Interviewer: The target is diadenosine tetraphosphate hydrolase from an unclassified Streptomyces. Its sequence is: MTADWRMDRIGAALKGETPTVMRRMPSGFAVIGDVQFLPGNSVLLVNQPQVQRLSFLSDMDQLGEAVETACRRLDPAFRRVNLEILGNTDPFLHAHVWPRFEWESADVVGAPVWLYPRERWNDQRFRLGPQHDVLRDAIGGELDRRRSGI
The binder is a nanobody, numbered here simply from its first residue to its last. The starting design is: QVQLQESGGGLVQAGGSLRLSCAASGGTSGLVIMGWFRQAPGKEREFVAASNLVFGVNYYADSVRGRFTISRDNAKNTVYLEMNSLKPEDTAVYYCAAGRNGGRAVSSLDDWDFWGQGTQVTVSS

A model of the two together, with the target as the first chain:
């Protein structure tokens, strides 16, 4: 993947230029994260600042449930998802969905994900790659199922 | 239509080492987990080790932890079982298995979709 789409994720998604979009949602886009040391890490990106808060929260809940269902099916050590809305740095609304697992090391398993050591965030072994296609497809399929159930 | 081919079984002295291989072919892109079971005469097939290919984590039965190591070569769709400090009670037919789901306990036989023919490991005292 190139670094260009990472500098403008919303613009790239609207042009079909980001390889990480799983599905369009009413409030924006569900994307698979580019760091996968917690596999299934996903992001809800809002494509406009005026989005209704209830629509955004509904989409975040749907993405969270999709990630949870996919991870629970694929790993017996799955615990739960963490849902985070952190907007202090980026100029657009977004939410993070972090799956959490029993195999996380003891020094971080009870901690918020942002306390993971910096070297984990930079480790190329945990970059999004083809080995995560099964998980992307599972999450996307769950989003499809939940959309048709509306 | 996933096919699993084991190799590397044989006769070895107690305390010795052996390496099993299992190559997967046909329709492998959706595999989540690969691993090893074993069956001694007169006993039920039991879990040995598994590697989750998506999450990159390995699981071991208590009886082999510390002695056996599962590893994988993703380019060849192959998993290995390195068996060290072998004991006579490790004597069994070892079966490679693979699955498209990994959410149930790895020890459950029902969750594994594909099975190899097995390879005999015999540990002499």
């Amino acid at each position: 993947m190139t670094a260009d789409w990472r500098m403008d994720r919303i613009g790239a998604a609207l042009k079909g230029e980001t390889p990480t979009v799983m599905r369009r949602m009413p409030s924006g886009f569900a994307v698979i994260g580019d760091v996968q040391f917690l596999p299934g890490n996903s992001v809800l990106l809002v494509n406009q600042p005026q989005v209704q808060r209830l629509s955004f929260l509904s989409d975040m809940d749907q993405l969270g449930e999709a990630v949870e269902t996919a991870c629970r099916r694929l790993d017996p050590a799955f615990r739960r998802v963490n849902l985070e809305i952190l907007g202090n740095t980026d100029p657009f609304l977004h939410a993070h969905v972090w799956p959490r697992f029993e195999w996380e090391s003891a020094d971080v398993v009870g901690a918020p994900v942002w306390l993971y050591p910096r070297e984990r965030w930079n480790d190329q072994r945990f970059r999004l790659g083809p080995q995560h296609d099964v998980l992307r497809d599972a999450i996307g399929g769950e989003l499809d199922r939940r959309r048709s159930g509306i | 239509q996933v096919q699993l081919q084991e190799s590397g079984g044989g006769l070895v002295q107690a305390g010795g080492s052996l390496r099993l291989s299992c190559a997967a072919s046909g329709g492998t892109s959706g595999l989540v987990i690969m691993g090893w079971f074993r069956q001694a005469p007169g006993k039920e097939r039991e879990f040995v080790a598994a590697s989750n290919l998506v999450f990159g984590v390995n699981y071991y039965a208590d009886s082999v932890r510390g002695r056996f190591t599962i590893s994988r070569d993703n380019a060849k769709n192959t998993v290995y079982l390195e068996m060290n400090s072998l004991k006579p009670e490790d004597t069994a037919v070892y079966y490679c298995a693979a699955g498209r789901n990994g959410g149930r306990a790895v020890s459950s036989l029902d969750d594994w979709d594909f099975w190899g023919q097995g390879t005999q490991v015999t540990v002499s005292s």
The structures and binding effects we discuss are all computed from structure-based predictions; none of them has been measured. Trial 1 combines Leu31→Trp, Val54→Met, Val57→Leu and Arg104→Tyr. What do the old residues touch, and what happens?

Designer: In the starting design, the baseline here, Val54 lies against the target's Val134 and Leu135, and Val57 against its Trp103. Leu31 only grazes Val134, and Arg104 only grazes Pro76. The combination ranks far worse than the baseline, which stays in place. The model finds no dependable arrangement for the new side chains. Three of the four replacements are bulkier than what they replace, so crowding is a plausible cause, though no single mutation can be blamed.

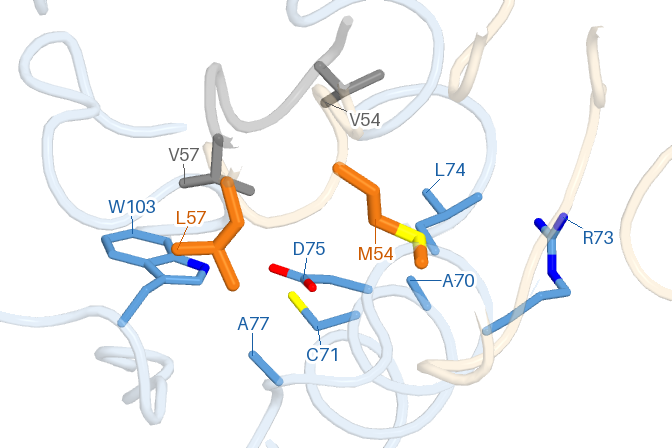
Val54→Met and Val57→Leu near the target's Leu74, Asp75 and Trp103, with old side chains in gray, new ones in orange and the target's residues in blue. Each close-up shows one of several predicted models, with close polar atoms joined by dashes; the text goes by what most predictions agree on, which may be fewer bonds.

Interviewer: Trial 2 returns to the same baseline with Ser29→Glu, Val54→Leu, Val57→Arg and Arg100→Glu. What is at stake?

Designer: Again the two valines matter most, with Val54 on the target's Val134 and Leu135 and Val57 on Trp103. Arg100 has slight contact with Arg73 and Leu74, and Ser29 has no lasting contact. Predicted binding is much weaker, and the baseline is kept. No reliable pose emerges. One possible reason is that Val57→Arg puts a long, charged side chain where a small hydrophobic one sat, but the other three mutations may share the blame.

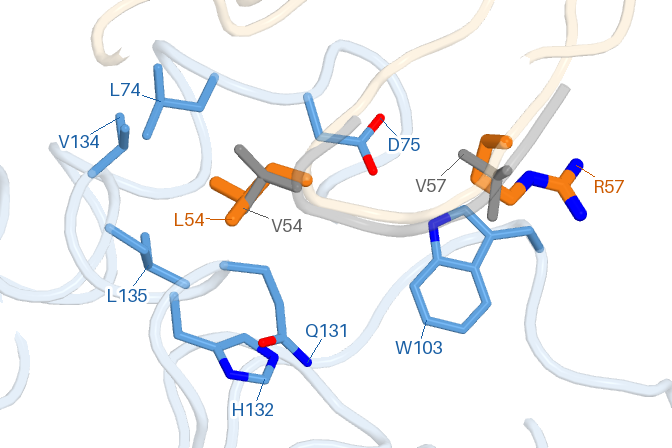
Val54→Leu and Val57→Arg near the target's Trp103, Val134 and Leu135.

Interviewer: Trial 3 makes Val32→Ile, Leu53→Arg, Phe55→Met and Gly103→Glu. What does the baseline have at those positions?

Designer: Phe55 is the broadest contact of the four, covering the target's Pro39, Leu74, Asp75, Phe101, Trp103 and Leu135. Val32 sits on Leu74, Gly103 shares a backbone-to-backbone hydrogen bond with Arg73, and Leu53 just reaches Gln131. The set is predicted to be severely damaging, so it is dropped. The modelled interface is no longer well defined. Met is hydrophobic but lacks the aromatic ring of Phe, which may matter in a pocket that includes Phe101 and Trp103. The trial doesn't separate that from the other changes.

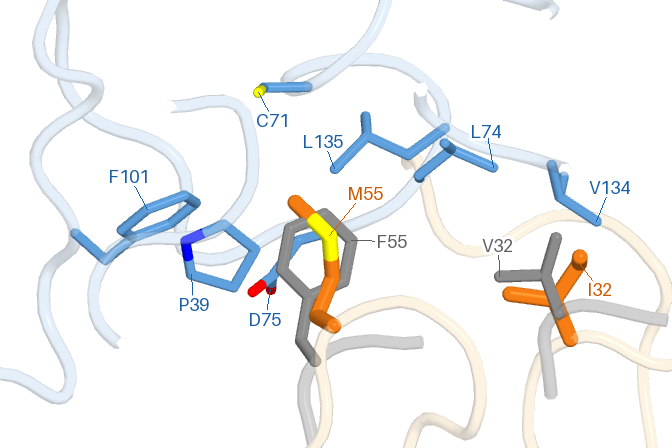
Val32→Ile and Phe55→Met near the target's Pro39, Leu74, Phe101 and Leu135.

Interviewer: Trial 4 has two mutations, Leu31→Asn and Tyr59→Trp. What do those residues do beforehand?

Designer: Tyr59 hydrogen-bonds to the target's Asp75, while Leu31 makes only marginal contact with Val134. Computed binding goes down sharply, and the baseline is unchanged. Neither new residue has a trustworthy position in the model. Trp is aromatic like Tyr but has no hydroxyl, so a weakened link to Asp75 is a reasonable inference. Leu31→Asn, which swaps a hydrophobic residue for a polar one, could also contribute.

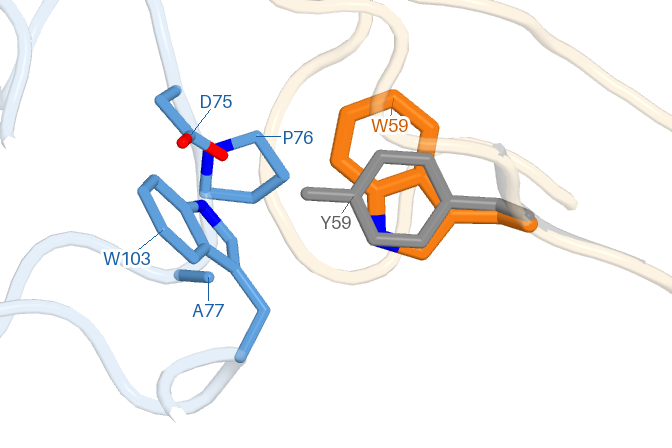
Tyr59→Trp near the target's Asp75, Pro76, Ala77 and Trp103.

Interviewer: Trial 5 pairs Ile33→Phe with Gly102→Arg. Are those positions in contact at the start?

Designer: Ile33 has no stable contact with the target. Gly102 does, through a backbone-to-backbone hydrogen bond with Arg73. The pair ranks better than the baseline and replaces it. Phe33 and Arg102 now both lie against the target's Pro76, the backbone bond to Arg73 survives, and the binder's Asn52 gains a hydrogen bond to Asp75. The likely benefit is size, since both new side chains are larger and cover more of the surface. The two mutations were not tested apart.

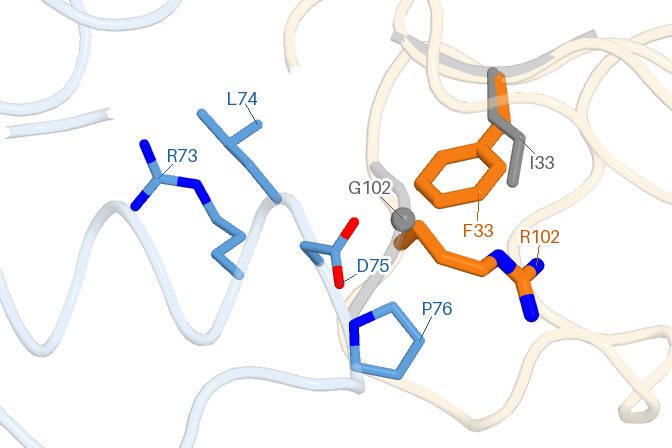
Ile33→Phe and Gly102→Arg near the target's Arg73, Leu74, Asp75 and Pro76.

Interviewer: With Phe33 and Arg102 in the baseline, trial 6 tries Gly30→Pro and Phe33→Tyr. What changes?

Designer: Phe33 rests on the target's Pro76, and Gly30 lightly touches Val134. This pair is predicted to be highly damaging, so Phe33 and Gly30 stay. The model gives no firm placement for either new residue. Tyr33 differs from Phe33 only by a polar hydroxyl, while Pro30 restricts a backbone that glycine leaves flexible. The stiffer loop may be the greater problem, but the trial can't settle it.

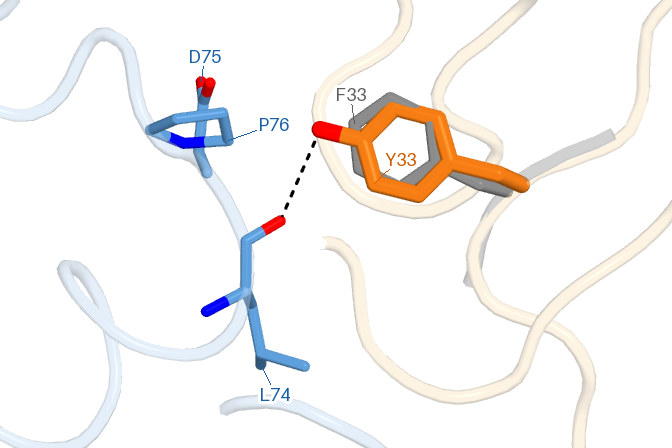
Phe33→Tyr near the target's Leu74, Asp75 and Pro76.

Interviewer: Trial 7 changes Gly30→Val, Asn101→Phe, Arg102→Glu and Gly103→Phe. What could be lost?

Designer: Asn101 packs against the target's Arg73. Arg102 and Gly103 each share a backbone-to-backbone hydrogen bond with Arg73, and Arg102 also covers Pro76. Gly30 has its faint contact with Val134. Taken together, the mutations are tolerated: the variant ranks about level with the baseline, which is retained. Glu102 now packs on Arg73, but both backbone bonds are gone. Phe101 skims Arg73 and Leu74, and Phe103 skims Arg72 and Arg73. Attraction between Glu102 and the positively charged Arg73 may offset part of the loss.

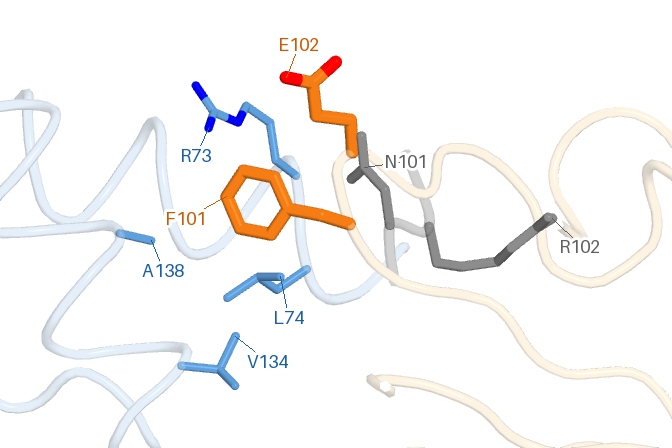
Asn101→Phe and Arg102→Glu near the target's Arg73, Leu74, Val134 and Ala138.

Interviewer: Trial 8 goes back to position 101 with Asn101→Leu, alongside Trp112→Met. How does that compare?

Designer: Asn101 packs on the target's Arg73, and Trp112 has no steady contact. Predicted binding is stronger, and both mutations enter the baseline. Leu101 reaches Arg73, Leu74 and Val134, while Met112 still touches nothing lasting. Elsewhere, Tyr59 now packs on Asp75 and Ala105 on Arg72, but Phe33 and Arg102 lose their hold on Pro76. Arg102 keeps a single backbone hydrogen bond to Arg73. A hydrophobic Leu plausibly suits Leu74 and Val134 better than a polar Asn, though Trp112→Met came with it.

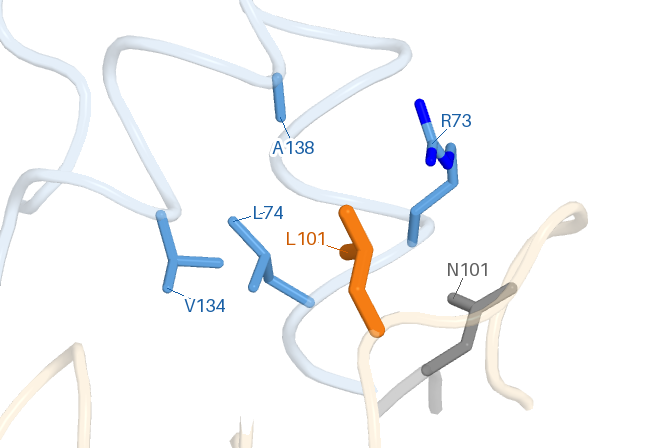
Asn101→Leu near the target's Arg73, Leu74 and Val134.

Interviewer: Trial 9 applies Phe33→Ile, Leu101→Gly, Arg102→Ala and Ser108→Thr. Where do those residues now sit?

Designer: Phe33 lies on the target's Leu74 and Asp75, and Leu101 on Arg73, Leu74 and Val134. Arg102 has its backbone bond to Arg73, and Ser108 brushes Pro76. The set ranks far worse, and the baseline holds. Ile33, Gly101 and Thr108 have no steady contact, and Ala102 has only a weak one with Arg73 and Leu74. Asn52 and Tyr59 also lose contacts with Asp75. New packing by Val54 on Leu135 and Phe55 on Cys71 doesn't make up for it. The simplest inference is lost hydrophobic surface, since Gly101 has no side chain to offer.

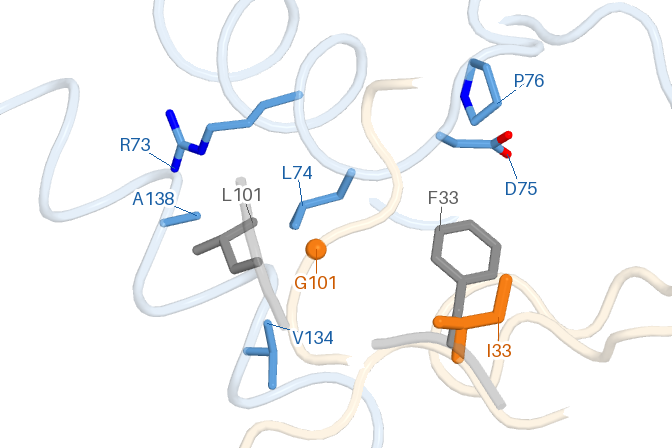
Phe33→Ile and Leu101→Gly near the target's Arg73, Leu74, Asp75 and Val134.

Interviewer: Trial 10 introduces Gly30→Tyr, Phe33→Met, Leu53→Lys and Val57→Pro. What do they replace?

Designer: They replace Phe33 on the target's Leu74 and Asp75, Val57 on Trp103, and two peripheral residues: Gly30 beside Val134 and Leu53 beside Gln131. Computed binding drops heavily, so nothing is carried forward. The predicted complex loses its definition. Pro57 may disturb the local backbone, but with four mutations at once that is only a possibility.

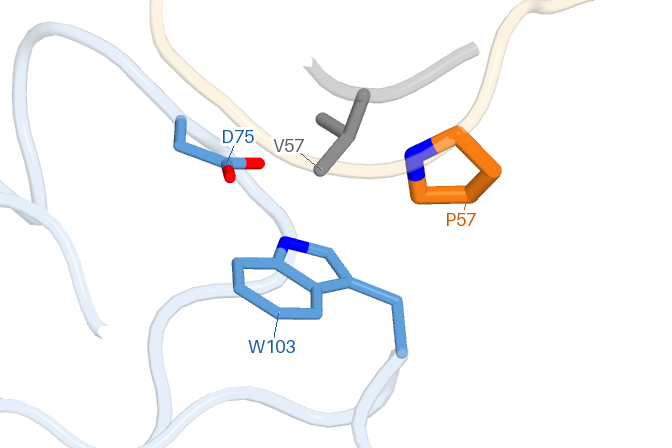
Val57→Pro near the target's Asp75 and Trp103.

Interviewer: Trial 11 takes Arg100→Leu, Gly103→Val, Ala105→Pro and Ser108→Thr. Do these touch much?

Designer: Not much. Ala105 packs on the target's Arg72, Gly103 and Ser108 have slight contacts with Arg73 and Pro76, and Arg100 has nothing steady. Even so, the group is predicted to be advantageous, and all four mutations join the baseline. Pro105 still packs on Arg72, Val103 still only skims Arg73, Leu100 remains without firm contact, and Thr108 loses the slight touch on Pro76. The contacts don't explain the gain. A stiffer loop from Pro105 is one possibility.

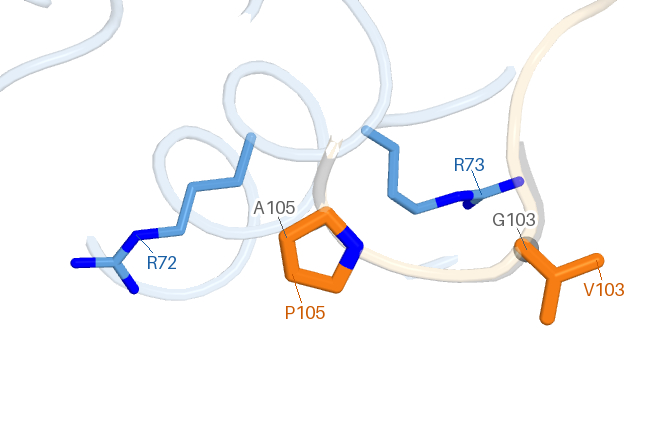
Gly103→Val and Ala105→Pro near the target's Arg72 and Arg73.

Interviewer: Trial 12 brings Leu101→Gly back, this time with Val106→Glu. What are they up against?

Designer: Leu101 packs on the target's Arg73 and Leu74. Val106 has a backbone-to-backbone hydrogen bond with Arg72 and packs on Arg73 and Pro76. The pair is predicted to be very damaging, and the baseline stays. Gly101 barely reaches Leu74, and Glu106 keeps no steady contact. Pro105 and Arg102 also lose their contacts with Arg72 and Arg73, and Tyr59 its packing on Asp75. Loss of hydrophobic side chains at both positions is the likely cause, with the shares unknown.

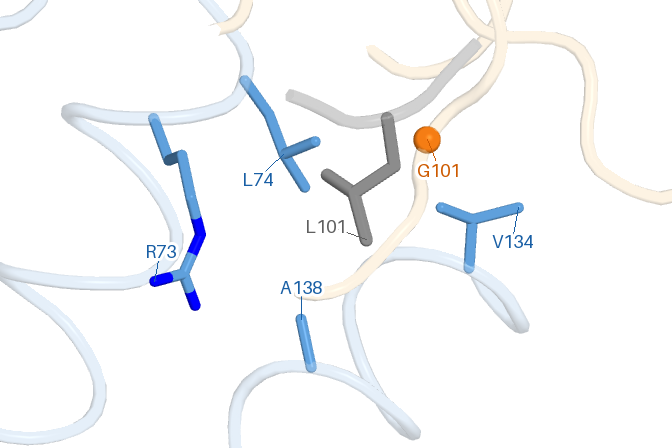
Leu101→Gly near the target's Arg73, Leu74 and Val134.

Interviewer: Trial 13 consists of Val32→Ala, Val54→Glu, Tyr59→His and Leu109→Ser. What does each old residue contribute?

Designer: Val32 packs on the target's Leu74, Val54 on Val134 and Leu109 on Pro76. Tyr59 hydrogen-bonds to Asp75 and also covers Pro76 and Ala77. The variant ranks much worse and is set aside. The model can't place the new side chains with any certainty. Each replacement is smaller or more polar than the original, which probably strips hydrophobic cover from the interface, but the effects can't be divided among them.

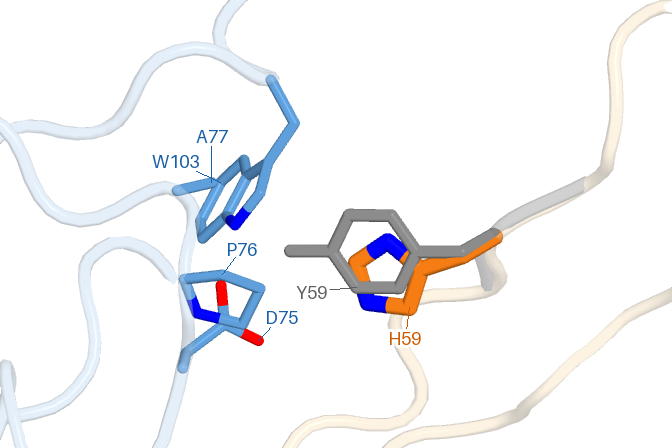
Tyr59→His near the target's Asp75, Pro76, Ala77 and Trp103.

Interviewer: Trial 14 makes Gly30→Leu, Phe33→Tyr, Phe55→His and Val103→Ile. Which contacts are involved?

Designer: Phe55 is the main one, spanning the target's Pro39, Leu74, Asp75, Phe101 and Leu135. Phe33 lightly touches Leu74, Asp75 and Pro76, Val103 skims Arg73, and Gly30 has no lasting contact. Predicted binding is far weaker, and the baseline is untouched. The binding mode becomes uncertain. His55 is smaller and more polar than Phe, a likely mismatch for this mostly hydrophobic pocket, though three other mutations accompany it.

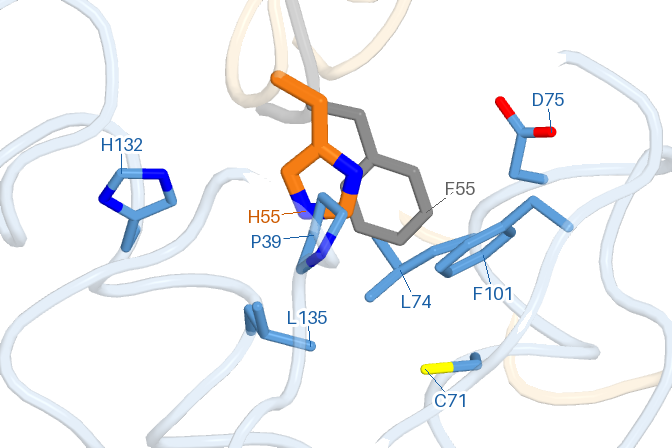
Phe55→His near the target's Pro39, Leu74, Phe101 and Leu135.

Interviewer: Trial 15 tests Gly99→Asp and Ser107→Thr. What do they do?

Designer: Gly99 has no steady contact, and Ser107 just touches the target's Pro76. The two are tolerated, with a rank about equal to the baseline's, so they are not adopted. Asp99 still contacts nothing firmly and Thr107 repeats the light touch. Phe33 packs on Pro76 again, without a visible benefit in the ranking. Small changes at the margin probably leave the main contacts intact.

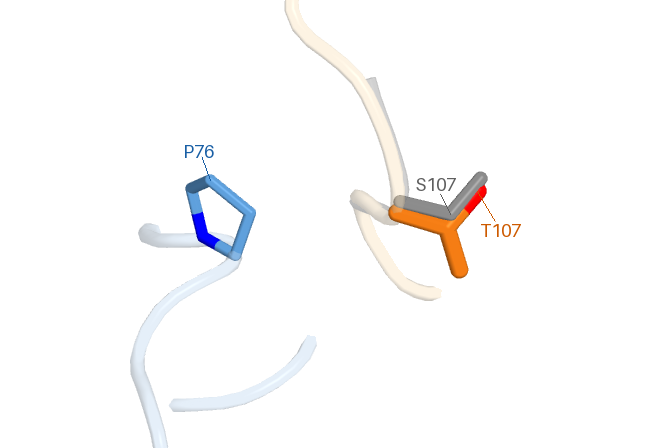
Ser107→Thr near the target's Pro76.

Interviewer: That is the last trial. Which design is the overall best?

Designer: It is the baseline set in trial 11, predicted to bind far better than the starting design. It carries Ile33→Phe, Arg100→Leu, Asn101→Leu, Gly102→Arg, Gly103→Val, Ala105→Pro, Ser108→Thr and Trp112→Met. The final sequence is: QVQLQESGGGLVQAGGSLRLSCAASGGTSGLVFMGWFRQAPGKEREFVAASNLVFGVNYYADSVRGRFTISRDNAKNTVYLEMNSLKPEDTAVYYCAAGLLRVRPVSTLDDMDFWGQGTQVTVSS

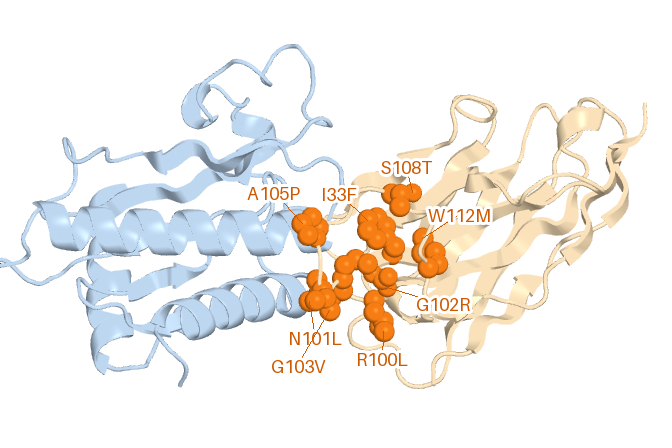
The whole final complex, with the target in pale blue, the binder in pale orange and the side chains that differ from the start as orange spheres.

Interviewer: What does this target want from a binder?

Designer: The predictions favor a hydrophobic core with a few polar anchors. Phe55 is central, filling a pocket lined by the target's Pro39, Leu74, Phe101 and Leu135; both Met and His appear only in failing sets. Around it, small hydrophobic valines at 32, 54 and 57 meet Leu74, Val134 and Trp103, and every set that alters them ranks far worse. Tyr59 and Asn52 supply hydrogen bonds to Asp75, and neither Trp nor His is a promising substitute for Tyr59.

In the third loop, position 101 favors Leu. Phe is tolerated there in company, while Gly fails twice. Val106 and Leu109 add hydrophobic cover near Pro76, and Pro105 packs on Arg72. Position 102 is more forgiving: Arg arrives with a gain, and Glu sits in a tolerated set. At 33, Phe is the favored choice, since Tyr, Ile and Met all occur in failing sets.

The things to avoid are charged or polar residues in the hydrophobic core, loss of the side chain at 101, and bulk or proline among the core valines. These lessons keep some doubt, because every trial changes at least two positions and no mutation is ever tested alone.